# Stepwise changes to a minibinder for a NIPSNAP family protein

The target is a NIPSNAP family containing protein from Labrys.

Target sequence: MIYQLRIYEIFEHNKAAFHARFRDHAVRIMKTYGFDFVSLWETATPERTEFVYLLRWPDAETMKAAWDRFMADEEWQRIKNETVARDGKMVGAIEDRTMQAVDYAPVI

Starting binder sequence: NNKKIENMTFKEFKEEFREEAAKIKAKVAKQFGADSPKLAEQVLKNLKKKFKGEKDKEEVRKKLPEAADIAMET

Folding the sequences together gives this model.
Amino acid sequence: MIYQLRIYEIFEHNKAAFHARFRDHAVRIMKTYGFDFVSLWETATPERTEFVYLLRWPDAETMKAAWDRFMADEEWQRIKNETVARDGKMVGAIEDRTMQAVDYAPVI
Amino acid sequence: NNKKIENMTFKEFKEEFREEAAKIKAKVAKQFGADSPKLAEQVLKNLKKKFKGEKDKEEVRKKLPEAADIAMET
């Protein structure tokens, strides 16, 4: 079991559009490729607003195959193009951390 | 050359836009980790499809950075 932490820079002026796209389209499409969401959050620092989500995978090979298939999804490519044309760029920097639980971690 | 992007092979596309493809591969590695060469190839395939009807290679070159940012959004 491995975990993948994703941290997106998002922008206050259009974060409502970002959340609508992620909530109404991205989550659904990602689930069809076996993405398992542990939880999703928003937070802010003095420097930026962030959207954070934690994924759970049985192994790295499953994770890589799912990402390849999701990024090839034509509905998702169309939605990204249409929503950026309408609402502007909604995502800035993206950070990714593949992680393993420590042996004292609560079960999630 | 006025060859439409869709009539180029994927190999020809990568060679024509070699500098742009290298920047995209580096950005994918940063966002998804060093073990993402297959994902970088998928992003480039998506970009070739996006420009399939375009003949003006310099217009494609001009637009590729922004199109790549969109293609890499998750």
């Amino acid at each position: 079991m491995i975990y993948q932490l994703r941290i997106y820079e998002i922008f206050e002026h259009n974060k409502a559009a970002f959340h609508a796209r992620f909530r109404d389209h991205a989550v659904r499409i990602m689930k069809t490729y076996g993405f398992d969401f542990v939880s999703l959050w928003e937070t802010a620092t003095p420097e930026r607003t962030e959207f954070v989500y934690l994924l759970r995978w049985p192994d790295a090979e499953t994770m890589k195959a799912a990402w390849d298939r999701f990024m090839a999804d034509e509905e998702w490519q169309r939605i990204k193009n249409e929503t950026v044309a309408r609402d502007g760029k909604m995502v800035g920097a993206i950070e990714d951390r593949t992680m393993q639980a420590v042996d004292y971690a609560p079960v999630i | 050359n006025n060859k439409k992007i869709e009539n180029m092979t994927f190999k020809e596309f990568k060679e024509e836009f070699r500098e742009e493809a290298a920047k995209i591969k580096a950005k994918v590695a940063k966002q998804f980790g060093a073990d993402s060469p297959k994902l970088a190839e998928q992003v480039l395939k998506n970009l070739k499809k996006k420009f399939k009807g375009e003949k003006d290679k310099e217009e494609v070159r001009k637009k590729l950075p922004e199109a790549a940012d969109i293609a890499m959004e998750t």

Every structure and binding effect described here is a computed prediction, not a measurement.

Step 1. The likely effect of Q42I is that binding gets stronger. In the binder's second helix, Q42 rests against only A72 of the target, whereas I42 also reaches D68 and M71. A branched, nonpolar side chain probably suits this helical surface because it covers the target's methionine and alanine without burying a polar amide. The binder's K50 also settles against target N81. The Q42I variant becomes the working design.

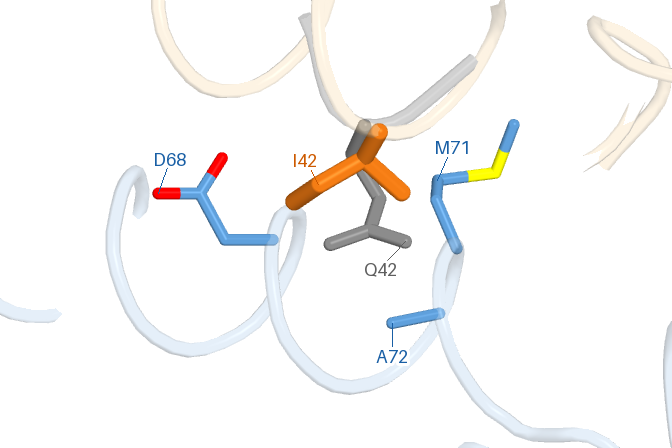
Q42I beside target D68, M71 and A72, with the old side chain in gray, the new one in orange and the target's residues in blue. These views use one predicted model apiece and draw its polar contacts as dashes; the text follows the consensus of the predictions, so the two can differ.

Step 2. According to the calculation, E73R appears to compromise binding severely. E73, in the binder's terminal loop, forms a salt bridge with target R21, lies against V91 and hydrogen-bonds through its backbone to K80. With arginine there, the binder cannot be placed reliably on the target. Reversing the charge near R21 and K80 plausibly turns attraction into repulsion, and E73 stays.

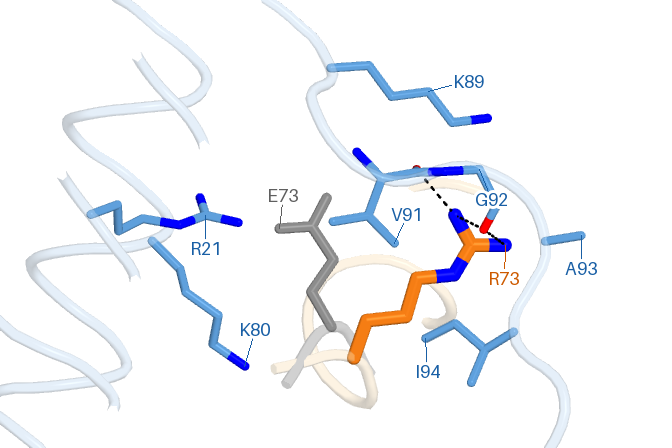
E73R with target residues including R21, K80, K89 and V91.

Step 3. Checked in silico, I42T + D69W looks like a wash. The smaller T42 keeps only the contact with target A72, and binder K50 no longer rests against target N81. In the third helix, W69 trades the aspartate's salt bridge with target K89 for contact with K89 and V91. The broad indole ring may make up for the surface lost at position 42, but the two effects cannot be separated. Neither change is kept.

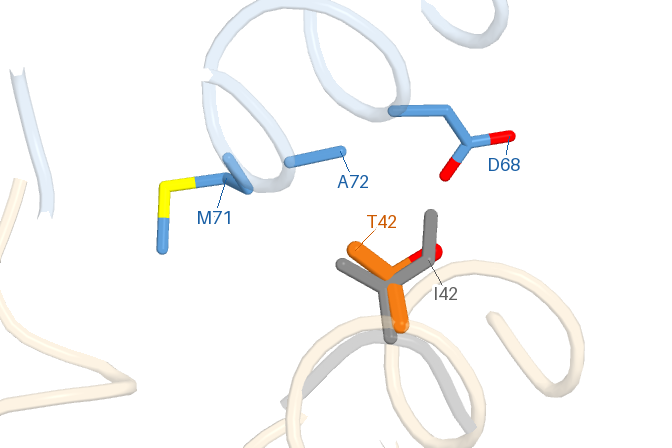
I42T beside target D68, M71 and A72.

Step 4. For I70Q + E73K, the predicted binding outlook is strongly negative. The binder's I70, in the third helix, lies against target K80 and V84 and makes a backbone hydrogen bond to K80. The variant has no dependable bound structure. It puts a polar group on a nonpolar contact and again places a positive charge where E73 pairs with target R21. Either could be harmful, and both are discarded.

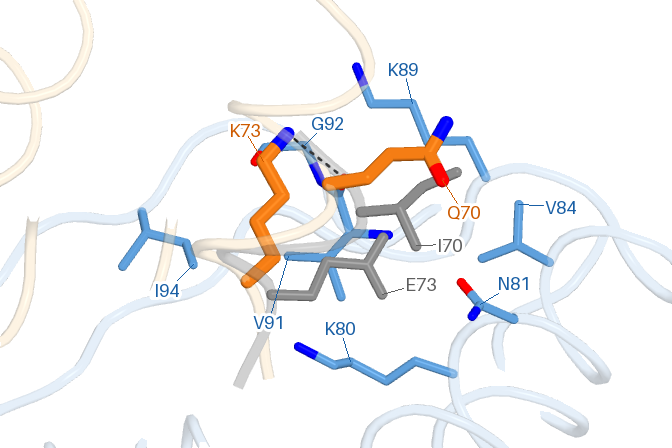
I70Q + E73K with target residues including K80, N81, V84 and V91.

Step 5. If you make F32W + I42Y in this binder, predicted binding to the target drops sharply. F32, in the first helix, sits against target W67, while I42 covers target D68, M71 and A72. Both replacements are bulkier, and the model finds no convincing way to dock the variant. Crowding at either site is a possible cause. The working design is unchanged.

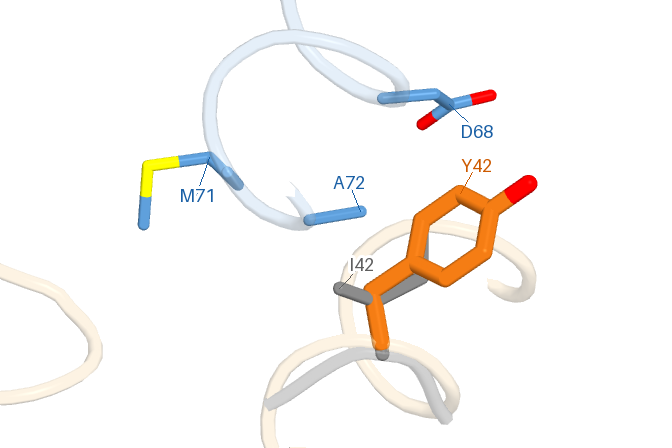
I42Y beside target D68, M71 and A72.

Step 6. As for K38S + I70L, the binder is predicted to end up binding better. In the second helix, K38 merely leans on target D68, whereas the short S38 hydrogen-bonds to it, and the backbone of binder L39 now bonds to D68 as well. L70 preserves the isoleucine's interactions with target K80 and V84 and adds N81, although binder K50 stops resting against that residue. Better polar pairing at one site and a better nonpolar fit at the other could each contribute. Both changes enter the working design.

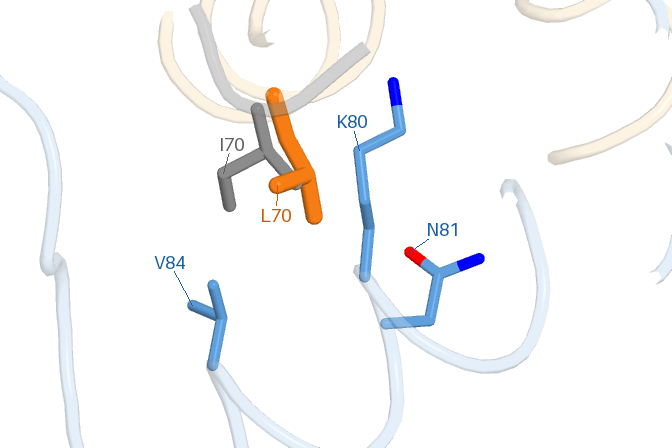
I70L beside target K80, N81 and V84.

Step 7. The likely effect of F32M is that binding gets much weaker. In the working design, the ring of F32 contacts target R6 and W67. With methionine in its place, the bound arrangement is too uncertain to interpret. A flexible chain may fill this space less well than a flat ring in the present sequence, though no contacts are available to confirm that. The change is not adopted here.

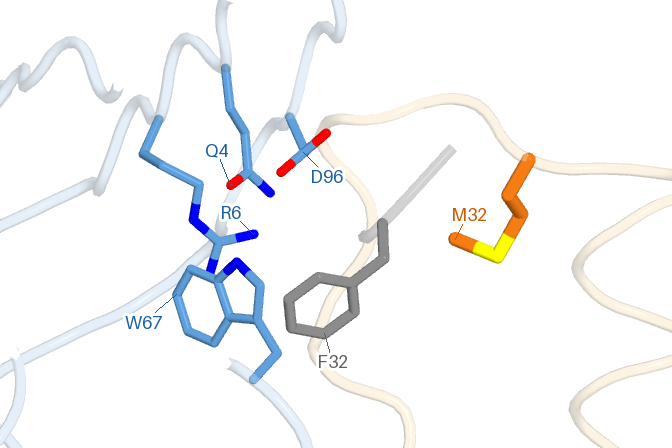
F32M near target Q4, R6, W67 and D96, with the variant laid onto the earlier design's pose.

Step 8. In the model, F32M + E73Q appears to compromise binding badly. Once more, no trustworthy complex emerges. Glutamine is about the size of glutamate but lacks the charge for a salt bridge with target R21. Since F32M alone already fares this poorly, the result says little about E73Q itself. The pair is set aside.

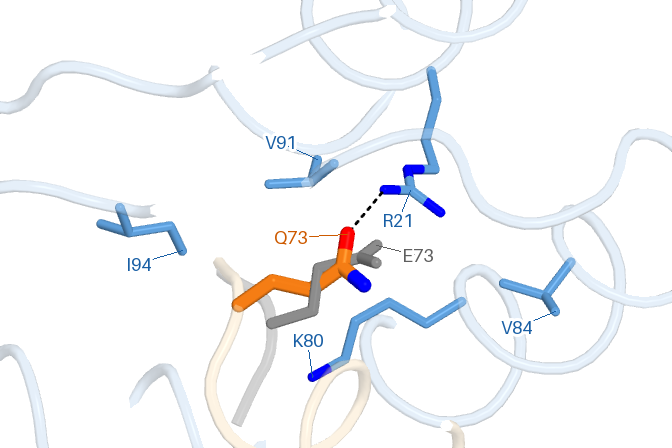
E73Q with target R21, K80, V84, V91 and I94.

Step 9. Tested in silico, K49N looks like a major downgrade. K49 extends from the binder's second helix to form a salt bridge with target E74. The shorter, neutral asparagine makes no lasting contact with the target. Elsewhere, binder F32 loses touch with target R6 and binder T74 gains contact with target F70. Losing the charge pair is the most direct explanation, and K49 is retained.

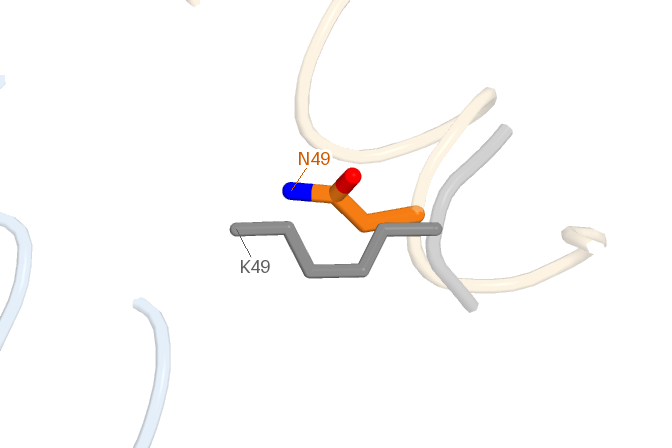
K49N, with the old binder laid onto the new pose and no target residue close enough to be drawn.

Step 10. The computed binding outlook for D35N + T74Q is strongly negative. D35, in a binder loop, only grazes target K64, and N35 has no persistent partner. T74, the binder's last residue, hydrogen-bonds to R6 and Y8 on the target's strands and nestles against W67 and M71. Q74 touches target W67 and F70 but makes neither hydrogen bond. Binder L39 also gains contact with target W67 while losing its backbone bond to D68. The longer glutamine may hold its polar end in the wrong place, although D35N could share the blame. Neither change is kept.

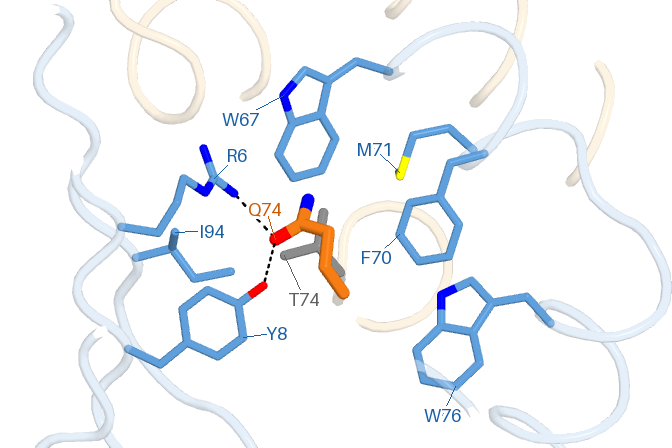
T74Q with target residues including R6, Y8, W67, F70 and M71.

Step 11. If you make F32M + K48F in this binder, predicted binding to the target goes up. M32 keeps the contact with target W67 but not with R6. Position 48, in the second helix, has no steady contact with the target as either lysine or phenylalanine. Because F32M alone fares very poorly in the same background in step 7, K48F makes the difference when M32 is present. The contacts do not explain why, though an effect on the binder's own fold is conceivable. The two changes join the working design together.

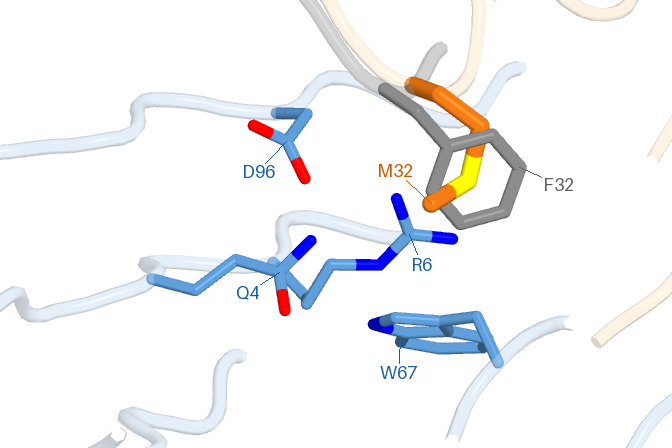
F32M near target Q4, R6, W67 and D96.

Step 12. As for S38A + T74I, the binder is expected to end up binding far worse. A38 scarcely reaches target D68 and cannot make the serine's hydrogen bond. I74 lies against target Y8, W67, F70 and M71, but the bonds to R6 and Y8 are gone. Each change removes a hydroxyl group, and the added nonpolar contact apparently does not compensate. S38 and T74 both stay.

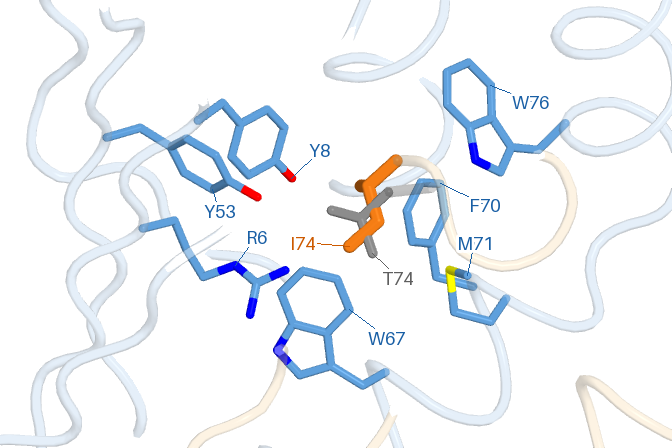
T74I with target residues including R6, Y8, W67, F70 and M71.

Step 13. The likely effect of I42E + T74N is that binding gets much weaker. N74 reproduces the threonine's hydrogen bonds to target R6 and Y8 and its contacts with W67 and M71. E42, however, loses target M71 and A72 and touches only D68, which carries the same negative charge. The contacts therefore point toward position 42, but a cost from T74N cannot be excluded. Both changes are dropped.

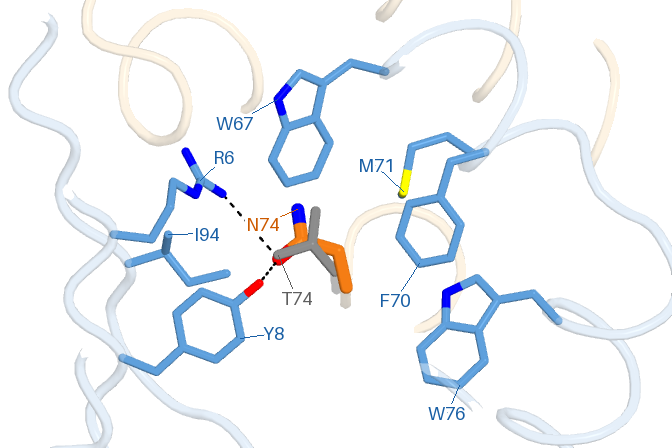
T74N with target residues including R6, Y8, W67 and M71.

Step 14. By the calculation, K49R + E73R appears to compromise binding severely. The working design has salt bridges from K49 to target E74 and from E73 to target R21, while the variant cannot be positioned with any certainty. Arginine conserves the charge at 49 but reverses it at 73. E73R alone has a similar outcome in step 2, so tolerance for K49R remains unknown. The working design stands.

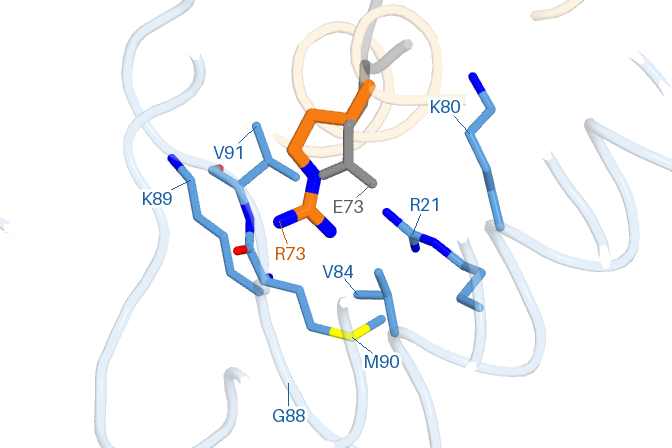
E73R with target residues including R21, K80 and V91, the variant laid onto the earlier design's pose.

Step 15. Checked in silico, D69T + L70M looks like a downgrade. By now binder D69 only brushes target K89, and T69 does the same. M70 keeps the contact with target V84 but loses those with K80 and N81, along with the backbone hydrogen bond to K80. Methionine is also nonpolar, so the result hints that the shape of leucine matters, although D69T is not tested separately. Neither change is carried forward.

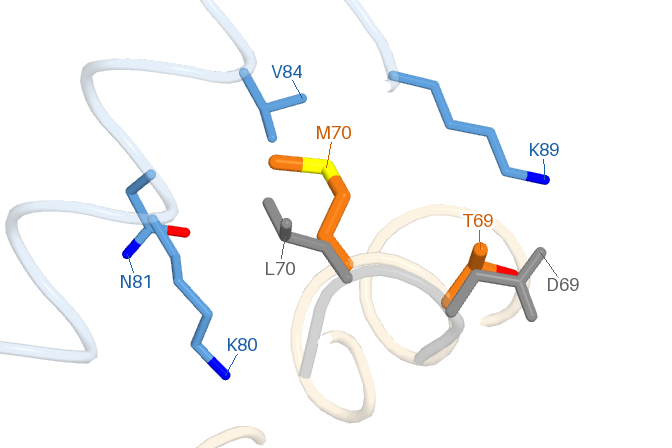
D69T + L70M beside target K80, N81, V84 and K89.

Step 16. For G33S + S38Y, the modelled binding outlook is negative. G33, in the loop after the binder's first helix, hardly meets target D96, whereas S33 rests against it and hydrogen-bonds to its backbone. Y38 leans on target D68 without the serine's hydrogen bond, probably because its hydroxyl sits too far out. That loss may outweigh the new bond, or the loop may need the flexibility of glycine. The pair is not kept.

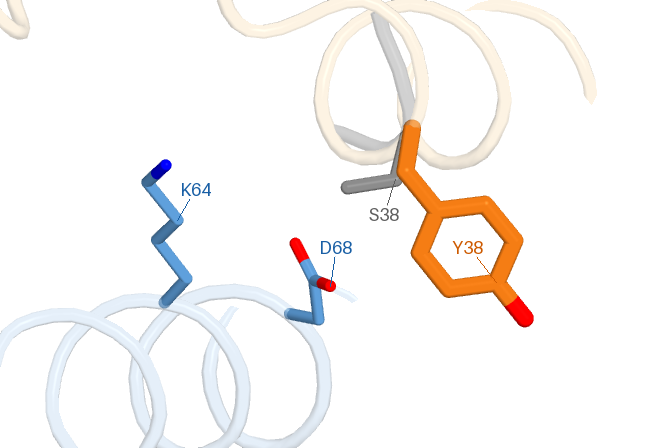
S38Y beside target K64 and D68.

Step 17. If you make Q31E + L70K in this binder, predicted binding to the target falls steeply. At the end of the first helix, E31 keeps the glutamine's backbone bond to target R6 and its contact with I94. K70 retains only target V84 and brings a positive charge near K80. Binder T74 gains contact with target F70, but binder K49 loses its salt bridge to target E74, and binder K50 its hydrogen bond to target N81. The disruption suggests that lysine is a poor fit at 70, though Q31E may also contribute. Both changes are rejected.

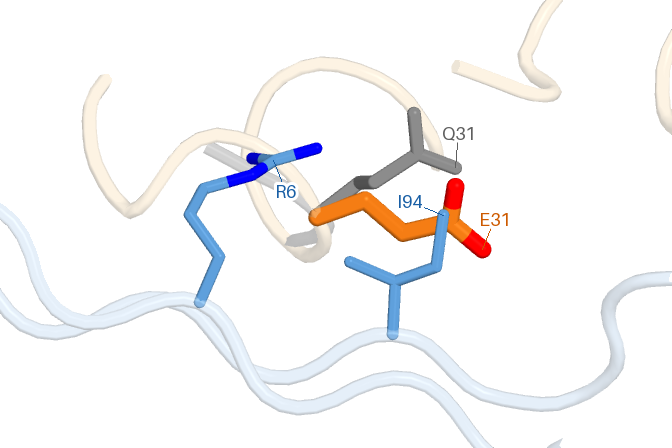
Q31E beside target R6 and I94.

The best design overall is the working design from step 11, carrying F32M + K38S + Q42I + K48F + I70L. It is predicted to bind far better than the starting binder, and its interface is modelled with confidence.

Final binder sequence: NNKKIENMTFKEFKEEFREEAAKIKAKVAKQMGADSPSLAEIVLKNLFKKFKGEKDKEEVRKKLPEAADLAMET

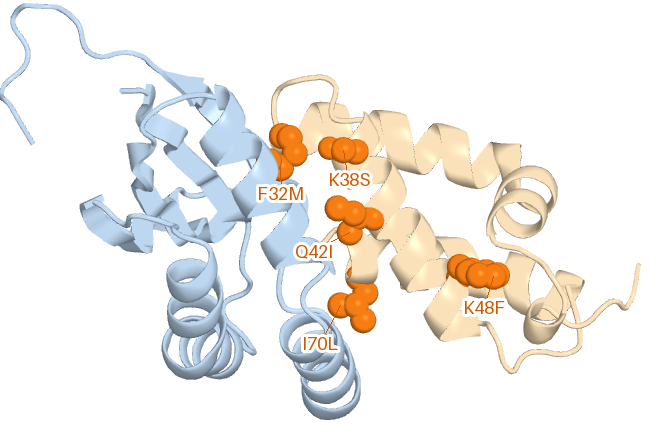
The whole final complex, with the target in pale blue, the binder in pale orange and the side chains that differ from the start as orange spheres.

The predictions favor a binder that combines well-fitted nonpolar side chains with specific polar partners. In the second helix, they favor isoleucine at 42 over target D68, M71 and A72, a small hydrogen-bonding serine at 38 for D68, and lysine at 49 for target E74. Binder L39, N46 and K50 also engage target M71, Q77 and N81, and Q31 meets target R6 and I94, though none of these is tested alone.

Near the binder's end, they favor leucine at 70 against target K80, N81 and V84, with the backbones of binder residues 70, 71 and 73 bonding to K80. Position 73 is best left acidic to pair with target R21. At 74, threonine both hydrogen-bonds to target R6 and Y8 and fits against W67 and M71. Position 32 needs a nonpolar side chain against target W67, with methionine favored only in company with F48.

The clearest things to avoid, on these predictions, are a positive charge at 73 and loss of the charge at 49. Evidence from paired changes also argues against an acidic or bulky aromatic residue at 42, a polar or charged one at 70, and giving up the hydrogen bonds at 38 and 74 in exchange for more surface contact.